The binder covers a patch of an ANTAR domain-containing protein from Pseudomonadota where a short glycine-proline-leucine-serine loop runs between helices. The loop offers a proline ring and backbone groups, and the surrounding helices add methionines and charged side chains.

Target sequence: MEDAAMNLQRTIEIARTAARMGGPGPLSTGEALTAALVLNRHDWLAEMGYTIAQALDRIDSDTAQHLRDAERVLRLEVP

Starting design, an antibody Fv: VH: QVQLVQSGAEVKKPGASVKVSCKAFGYTFTSNFIHWVRQAPGQGLEWVGWIDPKTGISNYAQKFQGRVTMTRDTSISTAYMELSRLRSDDTAVYYCARELNYNPIFDIWGQGTMVTVSS VL: DIQMTQSPSSVSASVGDRVTIACRASESIFDDLNWYQQRPGKAPQLLIYAASNLASGVPSRFSGSGSGTDFTLTINSLQPEDFATYYCQQYSSSPFTFGGGTKLEIK

Here is the predicted structure of the unmutated complex.
């Protein structure tokens, strides 16, 4: 595993990509759930068949620890 | 009738590049992601990457990073895959495939384009 | 990368037979598994998505089961058009990987 800065950067990039596309479609399930959680997109979670708790249980702990920081970064970018 | 129609077979020398086209019919081209998958003769399937036709954003399997470029022209509903610095083990049928909503699930495939790389 | 292992690599069967094809992932992929059918000289066609859901237009003699690492495609009462190669594919993690294929041949 890369250092914490690399993991946070990857989490941000996954979410940024999904935001720019307006959907998580071509992403893997792990990436798509991460993006939905970072971007606070309950509609994406519902369409994939996940509750928030199920999504959190599905993603790995390294990713989960970066959700809040990634959300903070993208809140300033997403209108 | 929803379909993806690909360009014709190509024969290339090692070191060259190839550009394969994939034209969409019967649906709104920008509404679905396009993936590229290849199959060497007598072998299984290998994912190459995807492109979002709406935005032009793309992503490639690490194996192809630096050698593949995926583009599209929305005015003619066509996706493209270009592979450079060809080698003999790039010989394969290259497929474009439309993603079914929300996950990399490929419901419509092009007919395939045979790319042969030989010295 | 998640490795997908299919078994058997080939199987001979007769029309009317029941055939089971296995696919094993090197780590849990939950239910993020697709099955494709490929007839000789043709593009793959989607059969099953998310482990157990039949794609549109696929006959009910096809079924998928499994979760985690072990998955099964079952074909009940084989028909002549079912003789093809079958591939599993995972989408749990990038890169999206396929099994090596199982060739189903007429006996």
């Amino acid at each position: 595993m890369e250092d914490a800065a690399m993991n946070l950067q990857r989490t941000i990039e996954i979410a940024r990509t999904a935001a720019r596309m307006g959907g998580p479609g071509p992403l893997s399930t792990g990436e798509a759930l991460t993006a939905a959680l970072v971007l606070n997109r309950h509609d994406w979670l519902a369409e994939m068949g996940y509750t928030i708790a199920q999504a959190l249980d599905r993603i790995d702990s390294d990713t989960a620890q970066h959700l809040r920081d990634a959300e903070r970064v993208l809140r300033l970018e997403v209108p | 009738q929803v379909q993806l129609v690909q360009s014709g077979a190509e024969v290339k020398k090692p070191g060259a590049s190839v550009k394969v086209s994939c034209k969409a019919f019967g649906y709104t081209f920008t509404s679905n992601f396009i993936h590229w998958v290849r199959q060497a003769p007598g072998q299984g399937l290998e994912w190459v990457g995807w492109i979002d036709p709406k935005t032009g954003i793309s992503n490639y399997a690490q194996k192809f990073q630096g050698r593949v470029t995926m583009t599209r022209d929305t005015s003619i509903s066509t996706a493209y895959m270009e592979l450079s610095r060809l080698r003999s083990d790039d010989t394969a049928v290259y497929y474009c495939a439309r993603e079914l909503n929300y996950n990399p699930i490929f419901d419509i495939w092009g007919q395939g384009t045979m790319v042969t790389v030989s010295s | 990368d998640i490795q997908m292992t299919q078994s058997p690599s080939s199987v001979s069967a007769s029309v009317g037979d029941r055939v089971t094809i296995a696919c094993r992932a090197s780590e849990s992929i939950f239910d993020d598994l697709n099955w494709y059918q490929q007839r000789p000289g043709k593009a793959p066609q989607l059969l099953i998505y998310a482990a157990s859901n039949l794609a549109s237009g696929v006959p009910s003699r096809f079924s998928g089961s499994g979760s985690g690492t072990d998955f099964t495609l079952t074909i009940n009462s084989l028909q002549p058009e079912d003789f093809a190669t079958y591939y599993c594919q995972q989408y749990s993690s990038s890169p999206f990987t396929f099994g090596g294929g199982t060739k189903l041949e007429i006996k």

Binder residues are marked HC (heavy chain) or LC (light chain), and numbering is sequential along each chain. All structures here are computer models, and all binding effects are predicted from them rather than measured. Each variant is built on and compared with the working design, meaning the best one so far.

## Variant 1: HC F33M/Y102D

HC F33 in CDR-H1 rests against target M21, G25 and P26, while HC Y102 in CDR-H3 lies against target E47. HC F33M/Y102D appears to impair predicted binding severely, so the starting design stays.

The model finds no reliable placement for this variant, leaving no new contacts to inspect. Removing both rings may cost packing, and an aspartate near target E47 could be repelled, but the two effects cannot be separated.

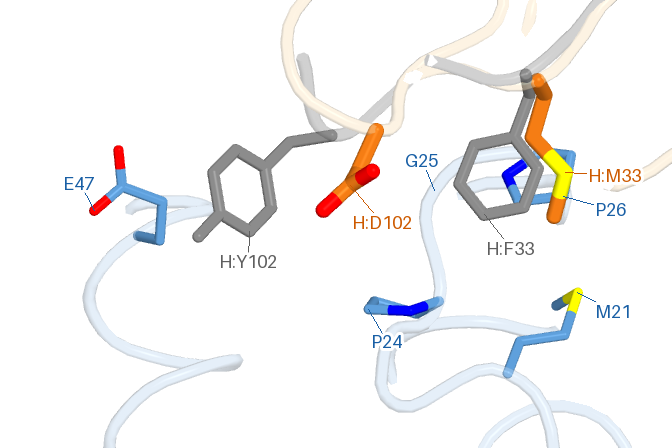
HC F33M/Y102D laid onto the earlier pose near target M21, P24, G25, P26 and E47, with old side chains gray, new ones orange and target residues blue. The close-ups each come from a single predicted structure, whose polar contacts are dashed; the text follows the consensus of the predictions, so the two can differ.

## Variant 2: HC E99Q

HC E99 in CDR-H3 sits against target G25 and P26. The likely effect of HC E99Q is that modelled binding gets stronger, and it enters the working design.

The glutamine hydrogen-bonds to the backbone of target G25. An amide can donate a hydrogen bond to a backbone carbonyl, which a charged carboxylate cannot, and it is also cheaper to bury. That probably explains the gain from so small a change in shape.

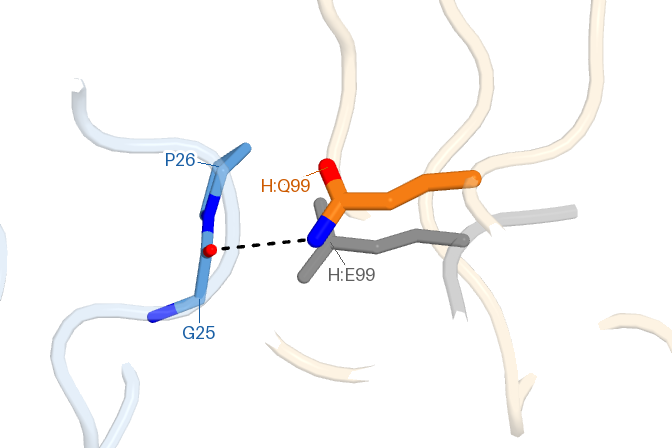
HC E99Q beside target G25 and P26.

## Variant 3: HC D52F

HC D52 in CDR-H2 contacts target M21. Should HC D52F be adopted, the target is expected to be held far more weakly, so the aspartate stays.

No dependable bound structure emerges. Phenylalanine is normally a reasonable partner for methionine, but the ring may not fit here, or the aspartate may help shape its own loop.

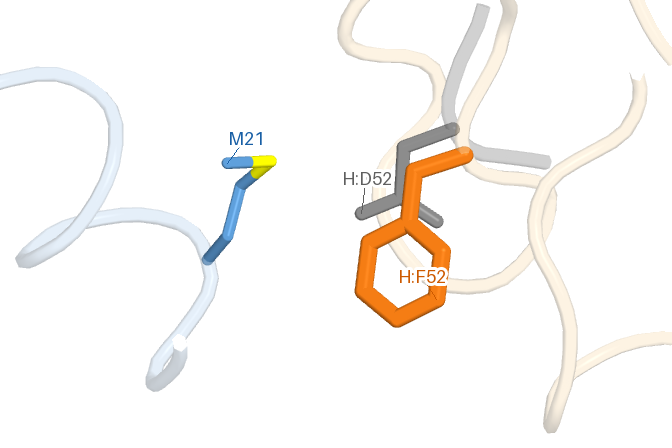
HC D52F beside target M21.

## Variant 4: HC T55Q/LC S92N

HC T55 in CDR-H2 only grazes target R20 and M21. LC S92 in CDR-L3 hydrogen-bonds to target R58 and, backbone to backbone, to target G30. Incorporating HC T55Q/LC S92N is predicted to reduce affinity sharply, and the pair is dropped.

The complex is too uncertain to read. Both mutations enlarge small polar residues, so crowding at either site is plausible.

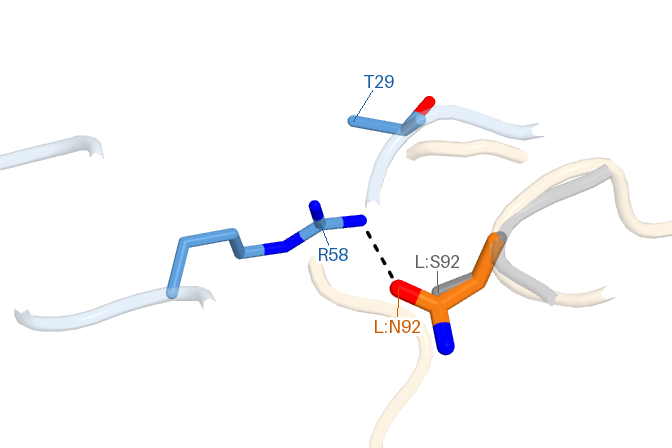
LC S92N with target T29 and R58.

## Variant 5: HC D52F/LC S94L

HC D52 contacts target M21, and LC S94 in CDR-L3 brushes target S28 and E31. With HC D52F/LC S94L on the binder, computed affinity falls far below that of the working design, and neither is kept.

Again there is no trustworthy pose. HC D52F caused a large loss alone, so all we learn about the leucine is that it does not rescue it.

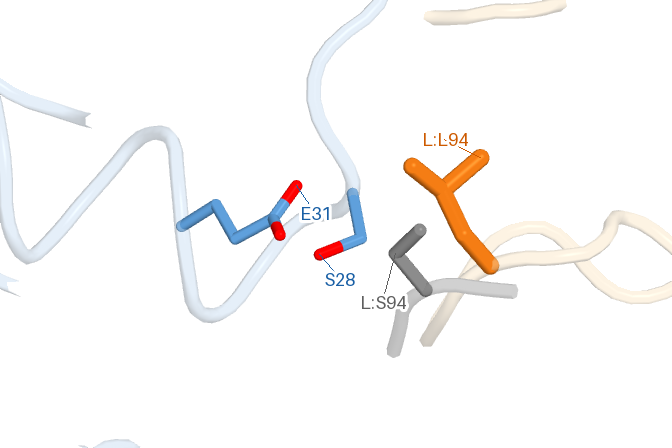
LC S94L with target S28 and E31.

## Variant 6: HC D52S/LC S93E

This pair shortens HC D52, next to target M21, and puts a charge at LC S93, which lightly touches target S28. HC D52S/LC S93E appears to impair modelled binding greatly and is set aside.

The serine has no stable target contact, while the glutamate still only skims target S28. Lost packing against target M21 is a likely contributor, although the added charge could also matter.

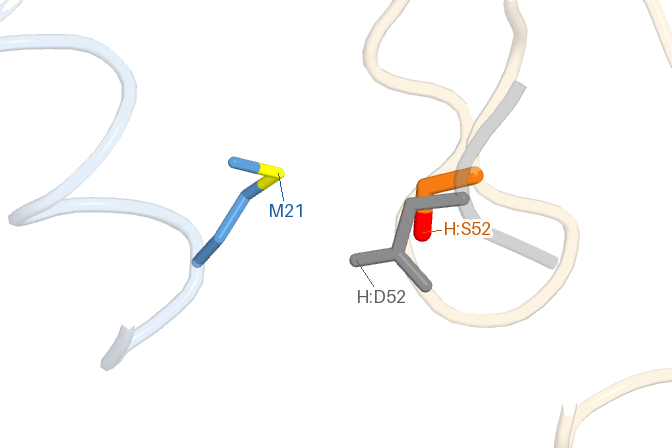
HC D52S beside target M21.

## Variant 7: HC F33A/P104N

HC F33 covers target M21, G25 and P26, whereas HC P104 in CDR-H3 hardly reaches target P26 and L27. The likely effect of HC F33A/P104N is stronger predicted binding, and both mutations are carried forward.

The alanine keeps contact with target P26, and the asparagine hydrogen-bonds to that residue's backbone. HC K54 also gains a hydrogen bond to the backbone of target M21. Removing the phenyl ring may let the loops settle closer, while asparagine supplies a donor that proline lacks. Neither mutation is tested alone, so the credit belongs to the pair.

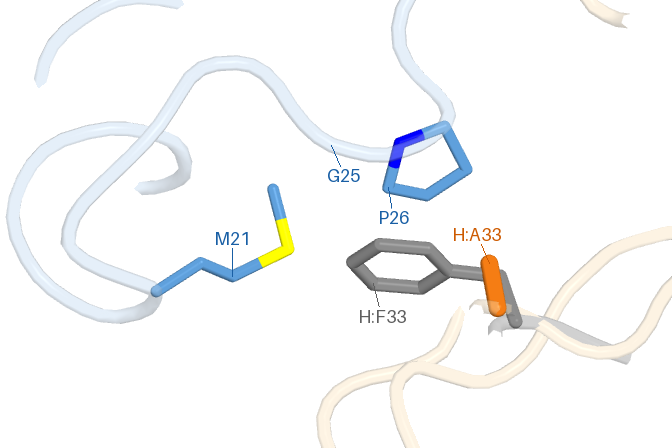
HC F33A with target M21, G25 and P26.

## Variant 8: HC W50V/K54I

In CDR-H2, HC W50 spans target M21 and P26, and HC K54 bonds to the backbone of target M21. Should HC W50V/K54I be adopted, the target is predicted to be held much more weakly. Both are rejected.

Valine reaches only target P26, and isoleucine loses the hydrogen bond. Some contacts form elsewhere, including HC T55 with target M21 and HC Y102 with target W44, but HC A33 and Q99 stop packing against target P26, and HC I57 leaves target R20. The rearranged interface apparently cannot make up for the broad indole and the polar lysine.

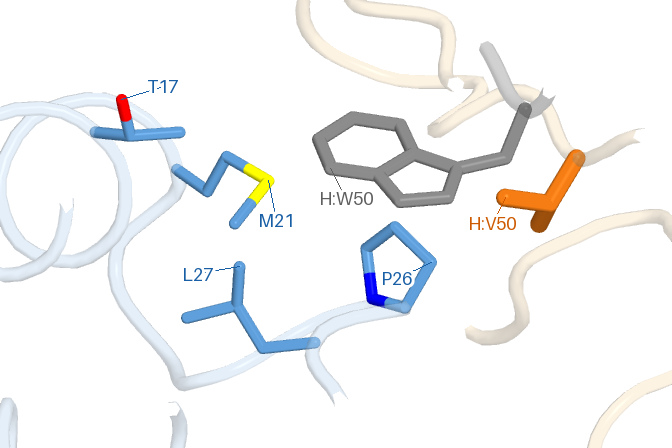
HC W50V with target T17, M21, P26 and L27.

## Variant 9: HC H35V/I57Y

HC H35 in CDR-H1 has marginal contact with target P26, and HC I57 in CDR-H2 leans on target R20 and M21. Incorporating HC H35V/I57Y is expected to reduce affinity, so the working design stands.

The valine makes no lasting contact, and the tyrosine lies against target T17 and R20, away from M21. The hydrogen bond from HC Q99 moves from target G25 to P26, that from HC N104 moves from target P26 to L27, and HC Y102 loses its bond to target E47. This suggests a less favorable seating, which either mutation could cause.

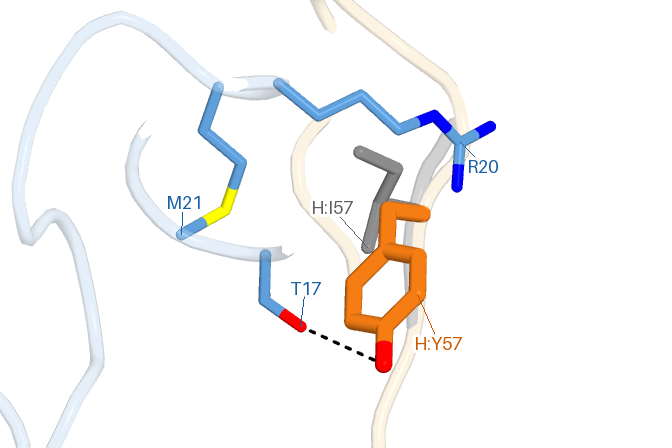
HC I57Y with target T17, R20 and M21.

## Variant 10: HC D52G/LC S92H

HC D52 contacts target M21, while LC S92 hydrogen-bonds to target S28, G30 and R58. With HC D52G/LC S92H, predicted affinity is greatly decreased relative to the working design, and the pair is discarded.

The histidine keeps the bonds to target S28 and G30 and bonds to the backbone of target R58. Glycine makes no steady contact, and HC K54 loses its bond to target M21. A new salt bridge from LC D31 to target R58 and a bond from HC W50 to target P26 do not compensate. Every replacement of HC D52 has come with a large loss, which suggests that it organizes CDR-H2 against target M21.

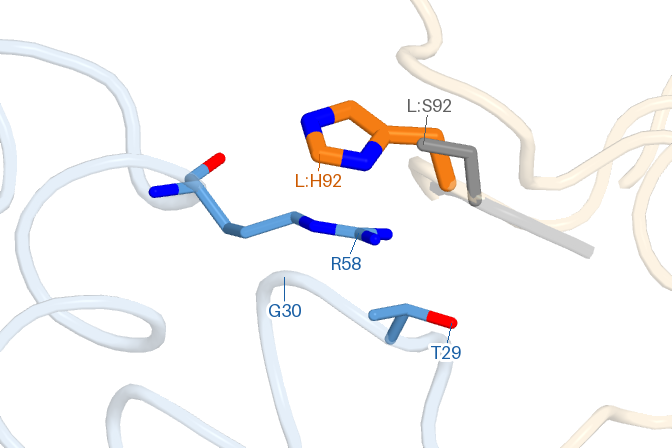
LC S92H with target T29, G30 and R58.

## Variant 11: HC Y102L/I105R

HC Y102 lies against target P24, E47 and M48 and hydrogen-bonds to that glutamate. HC I105, also in CDR-H3, has no consistent target contact. HC Y102L/I105R appears to improve predicted binding, and both join the working design.

The leucine packs only against target M48, the arginine makes no steady contact, and HC N104 adds a bond to the backbone of target L27. Leucine suits a methionine surface, and arginine might act through loop shape or longer-range electrostatics. The contacts do not show which matters more.

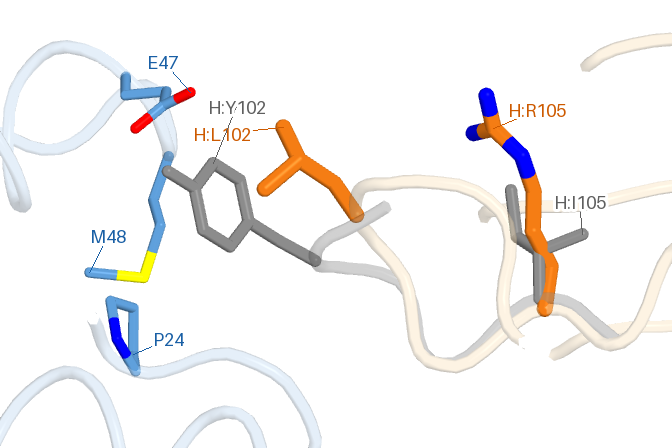
HC Y102L/I105R with target P24, E47 and M48.

## Variant 12: LC S93F

LC S93 makes only glancing contact with target S28. The likely effect of LC S93F is that computed binding gets neither stronger nor weaker, so serine stays.

The ring reaches target A4, and the backbone of LC S92 gains a bond to target R58. These additions may be too peripheral to pay off.

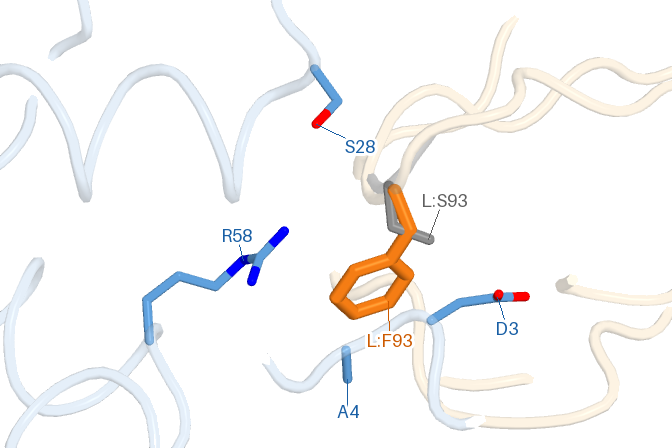
LC S93F with target D3, A4, S28 and R58.

## Variant 13: HC I57E

HC I57 rests on target R20 and M21. Should HC I57E be adopted, the target is expected to be held about equally tightly. It is not carried forward.

Glutamate preserves that packing, reaches target T17 and forms a salt bridge with target R20. The cost of taking water away from both charges probably offsets their attraction.

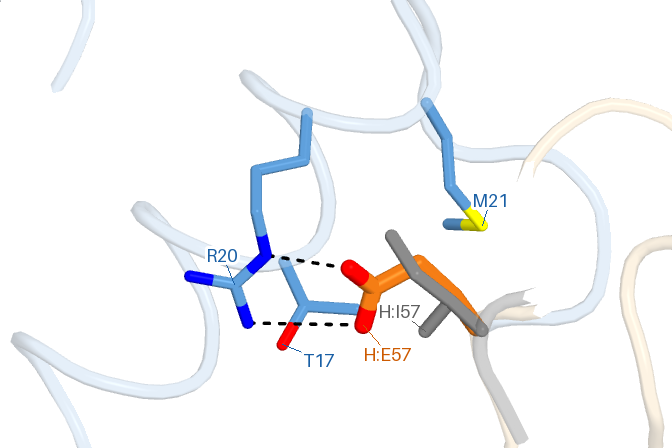
HC I57E with target T17, R20 and M21.

## Variant 14: LC Y91G

LC Y91 in CDR-L3 shares a backbone-to-backbone hydrogen bond with target T29. Incorporating LC Y91G is predicted to reduce affinity, so tyrosine is retained.

The bond survives, and contacts with target P26 and S28 even appear elsewhere, so the contacts do not explain the loss. The ring may support a loop conformation that glycine leaves too flexible.

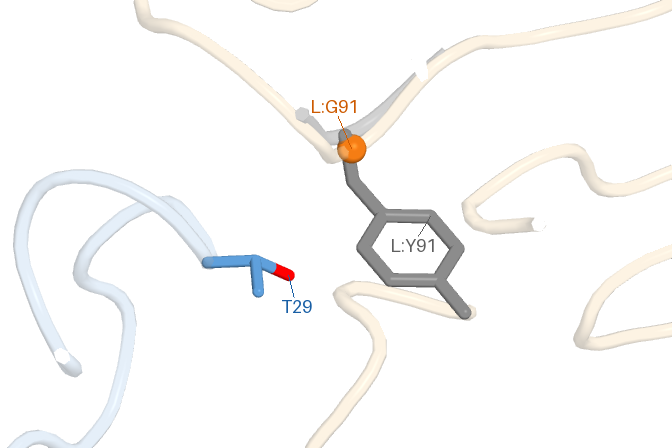
LC Y91G beside target T29.

## Variant 15: HC T55L/I57E

Both positions face target R20 and M21, HC T55 loosely and HC I57 closely. With HC T55L/I57E on the binder, modelled affinity is lower than the working design's, and the pair is left out.

The glutamate again pairs with target R20, the leucine adds no real packing, and HC K54 loses its bond to target M21. Since HC I57E alone is neutral, HC T55L is the likely cause, at least in this combination, perhaps by disturbing the neighboring lysine.

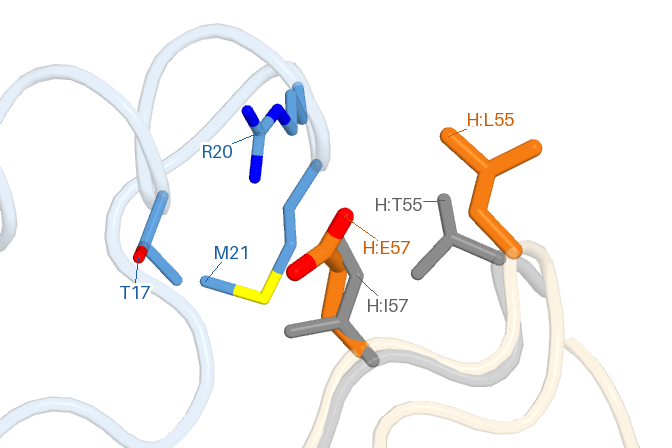
HC T55L/I57E with target T17, R20 and M21.

## Variant 16: HC N104H/LC F30Y

HC N104 bonds to the backbone of target P26 and L27, and LC F30 in CDR-L1 lies against target R58. HC N104H/LC F30Y appears to have essentially no effect on predicted binding and is not adopted.

Histidine keeps those bonds and packs against target P26, while tyrosine stays on target R58. Further contacts form with target P26 and S28 without evident benefit. Each replacement seems to preserve the chemistry its site uses.

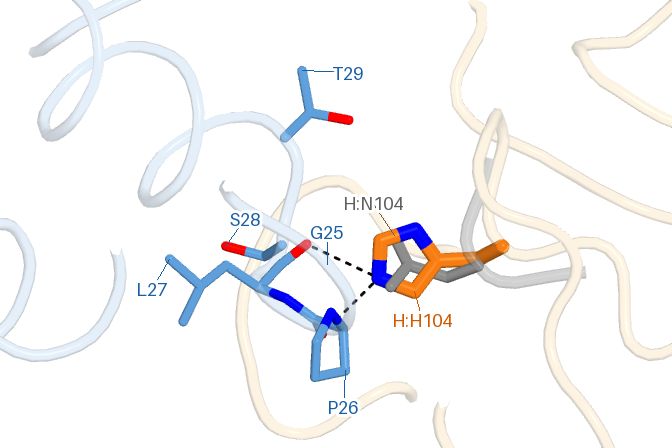
HC N104H with target G25, P26, L27, S28 and T29.

## Variant 17: LC F30Y/F96L

LC F30 contacts target R58, and LC F96 in CDR-L3 sits against target S28. The likely effect of LC F30Y/F96L is that modelled binding stays about the same, and the working design is unchanged.

Tyrosine maintains the arginine contact, but leucine only just reaches target S28. Close packing there seems dispensable, unless the tyrosine masks a loss.

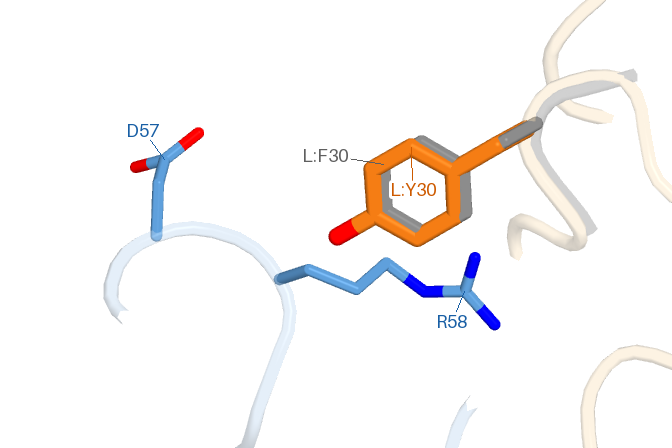
LC F30Y with target D57 and R58.

## Variant 18: LC Y91F

LC Y91 meets target T29 through its backbone. Should LC Y91F be adopted, the target is predicted to be held about as tightly, so tyrosine remains.

The backbone bond persists. Taken with the glycine result, this suggests that the ring is useful and its hydroxyl optional.

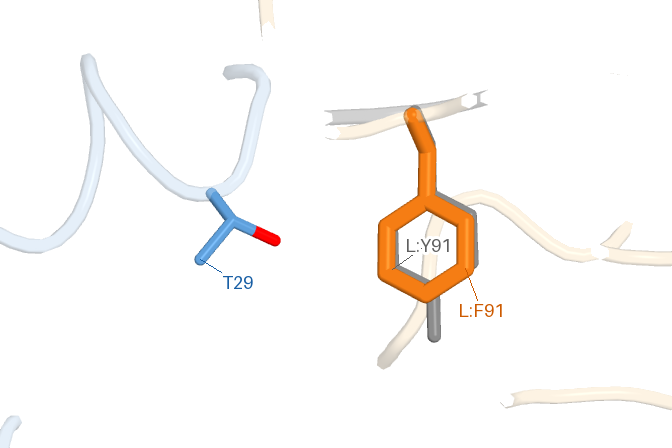
LC Y91F beside target T29.

## The resulting design

The best design overall is variant 11, which carries HC F33A/E99Q/Y102L/P104N/I105R and an unchanged light chain. It is predicted to bind far better than the start, and its interface is modelled with confidence.

Final sequence: VH: QVQLVQSGAEVKKPGASVKVSCKAFGYTFTSNAIHWVRQAPGQGLEWVGWIDPKTGISNYAQKFQGRVTMTRDTSISTAYMELSRLRSDDTAVYYCARQLNLNNRFDIWGQGTMVTVSS VL: DIQMTQSPSSVSASVGDRVTIACRASESIFDDLNWYQQRPGKAPQLLIYAASNLASGVPSRFSGSGSGTDFTLTINSLQPEDFATYYCQQYSSSPFTFGGGTKLEIK

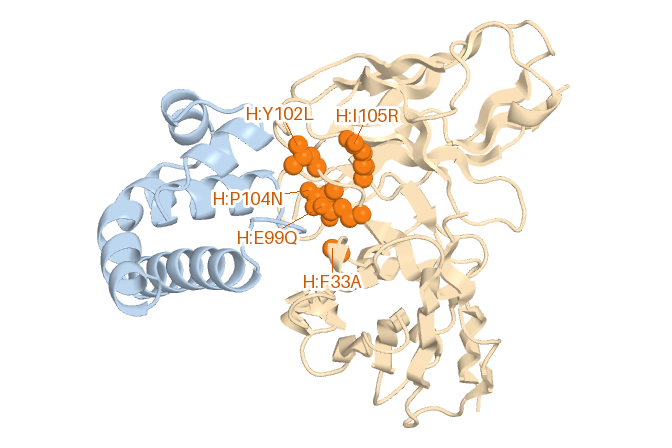
The whole final complex, with the target pale blue, the binder pale orange and side chains that differ from the start as orange spheres.

## What this target wants

Along the backbone of target G25, P26 and L27, the predictions favor hydrogen-bond donors: glutamine at HC 99 and asparagine or histidine at HC 104, alongside a small alanine at HC 33. They also favor leucine at HC 102 against target M48, tested only together with arginine at HC 105.

Around target M21, they favor keeping CDR-H2 as it is, with the broad ring of HC W50, the short acid HC D52, the hydrogen-bonding HC K54 and the small HC T55, though much of that evidence comes from paired mutations. HC 57 accepts isoleucine or glutamate.

The light chain holds target T29 and G30 through the backbones of LC Y91 and S92, and target R58 through LC F30, S92 and the untested salt-bridging LC D32. Phenylalanine or tyrosine serves at LC 30 and 91, and serine remains the safest choice at LC 92.

The predictions argue against replacing HC D52, enlarging HC T55, trimming HC W50 together with HC K54, or putting glycine at LC 91. An extra salt bridge or hydrophobic contact at the edge of the site brought no predicted gain by itself.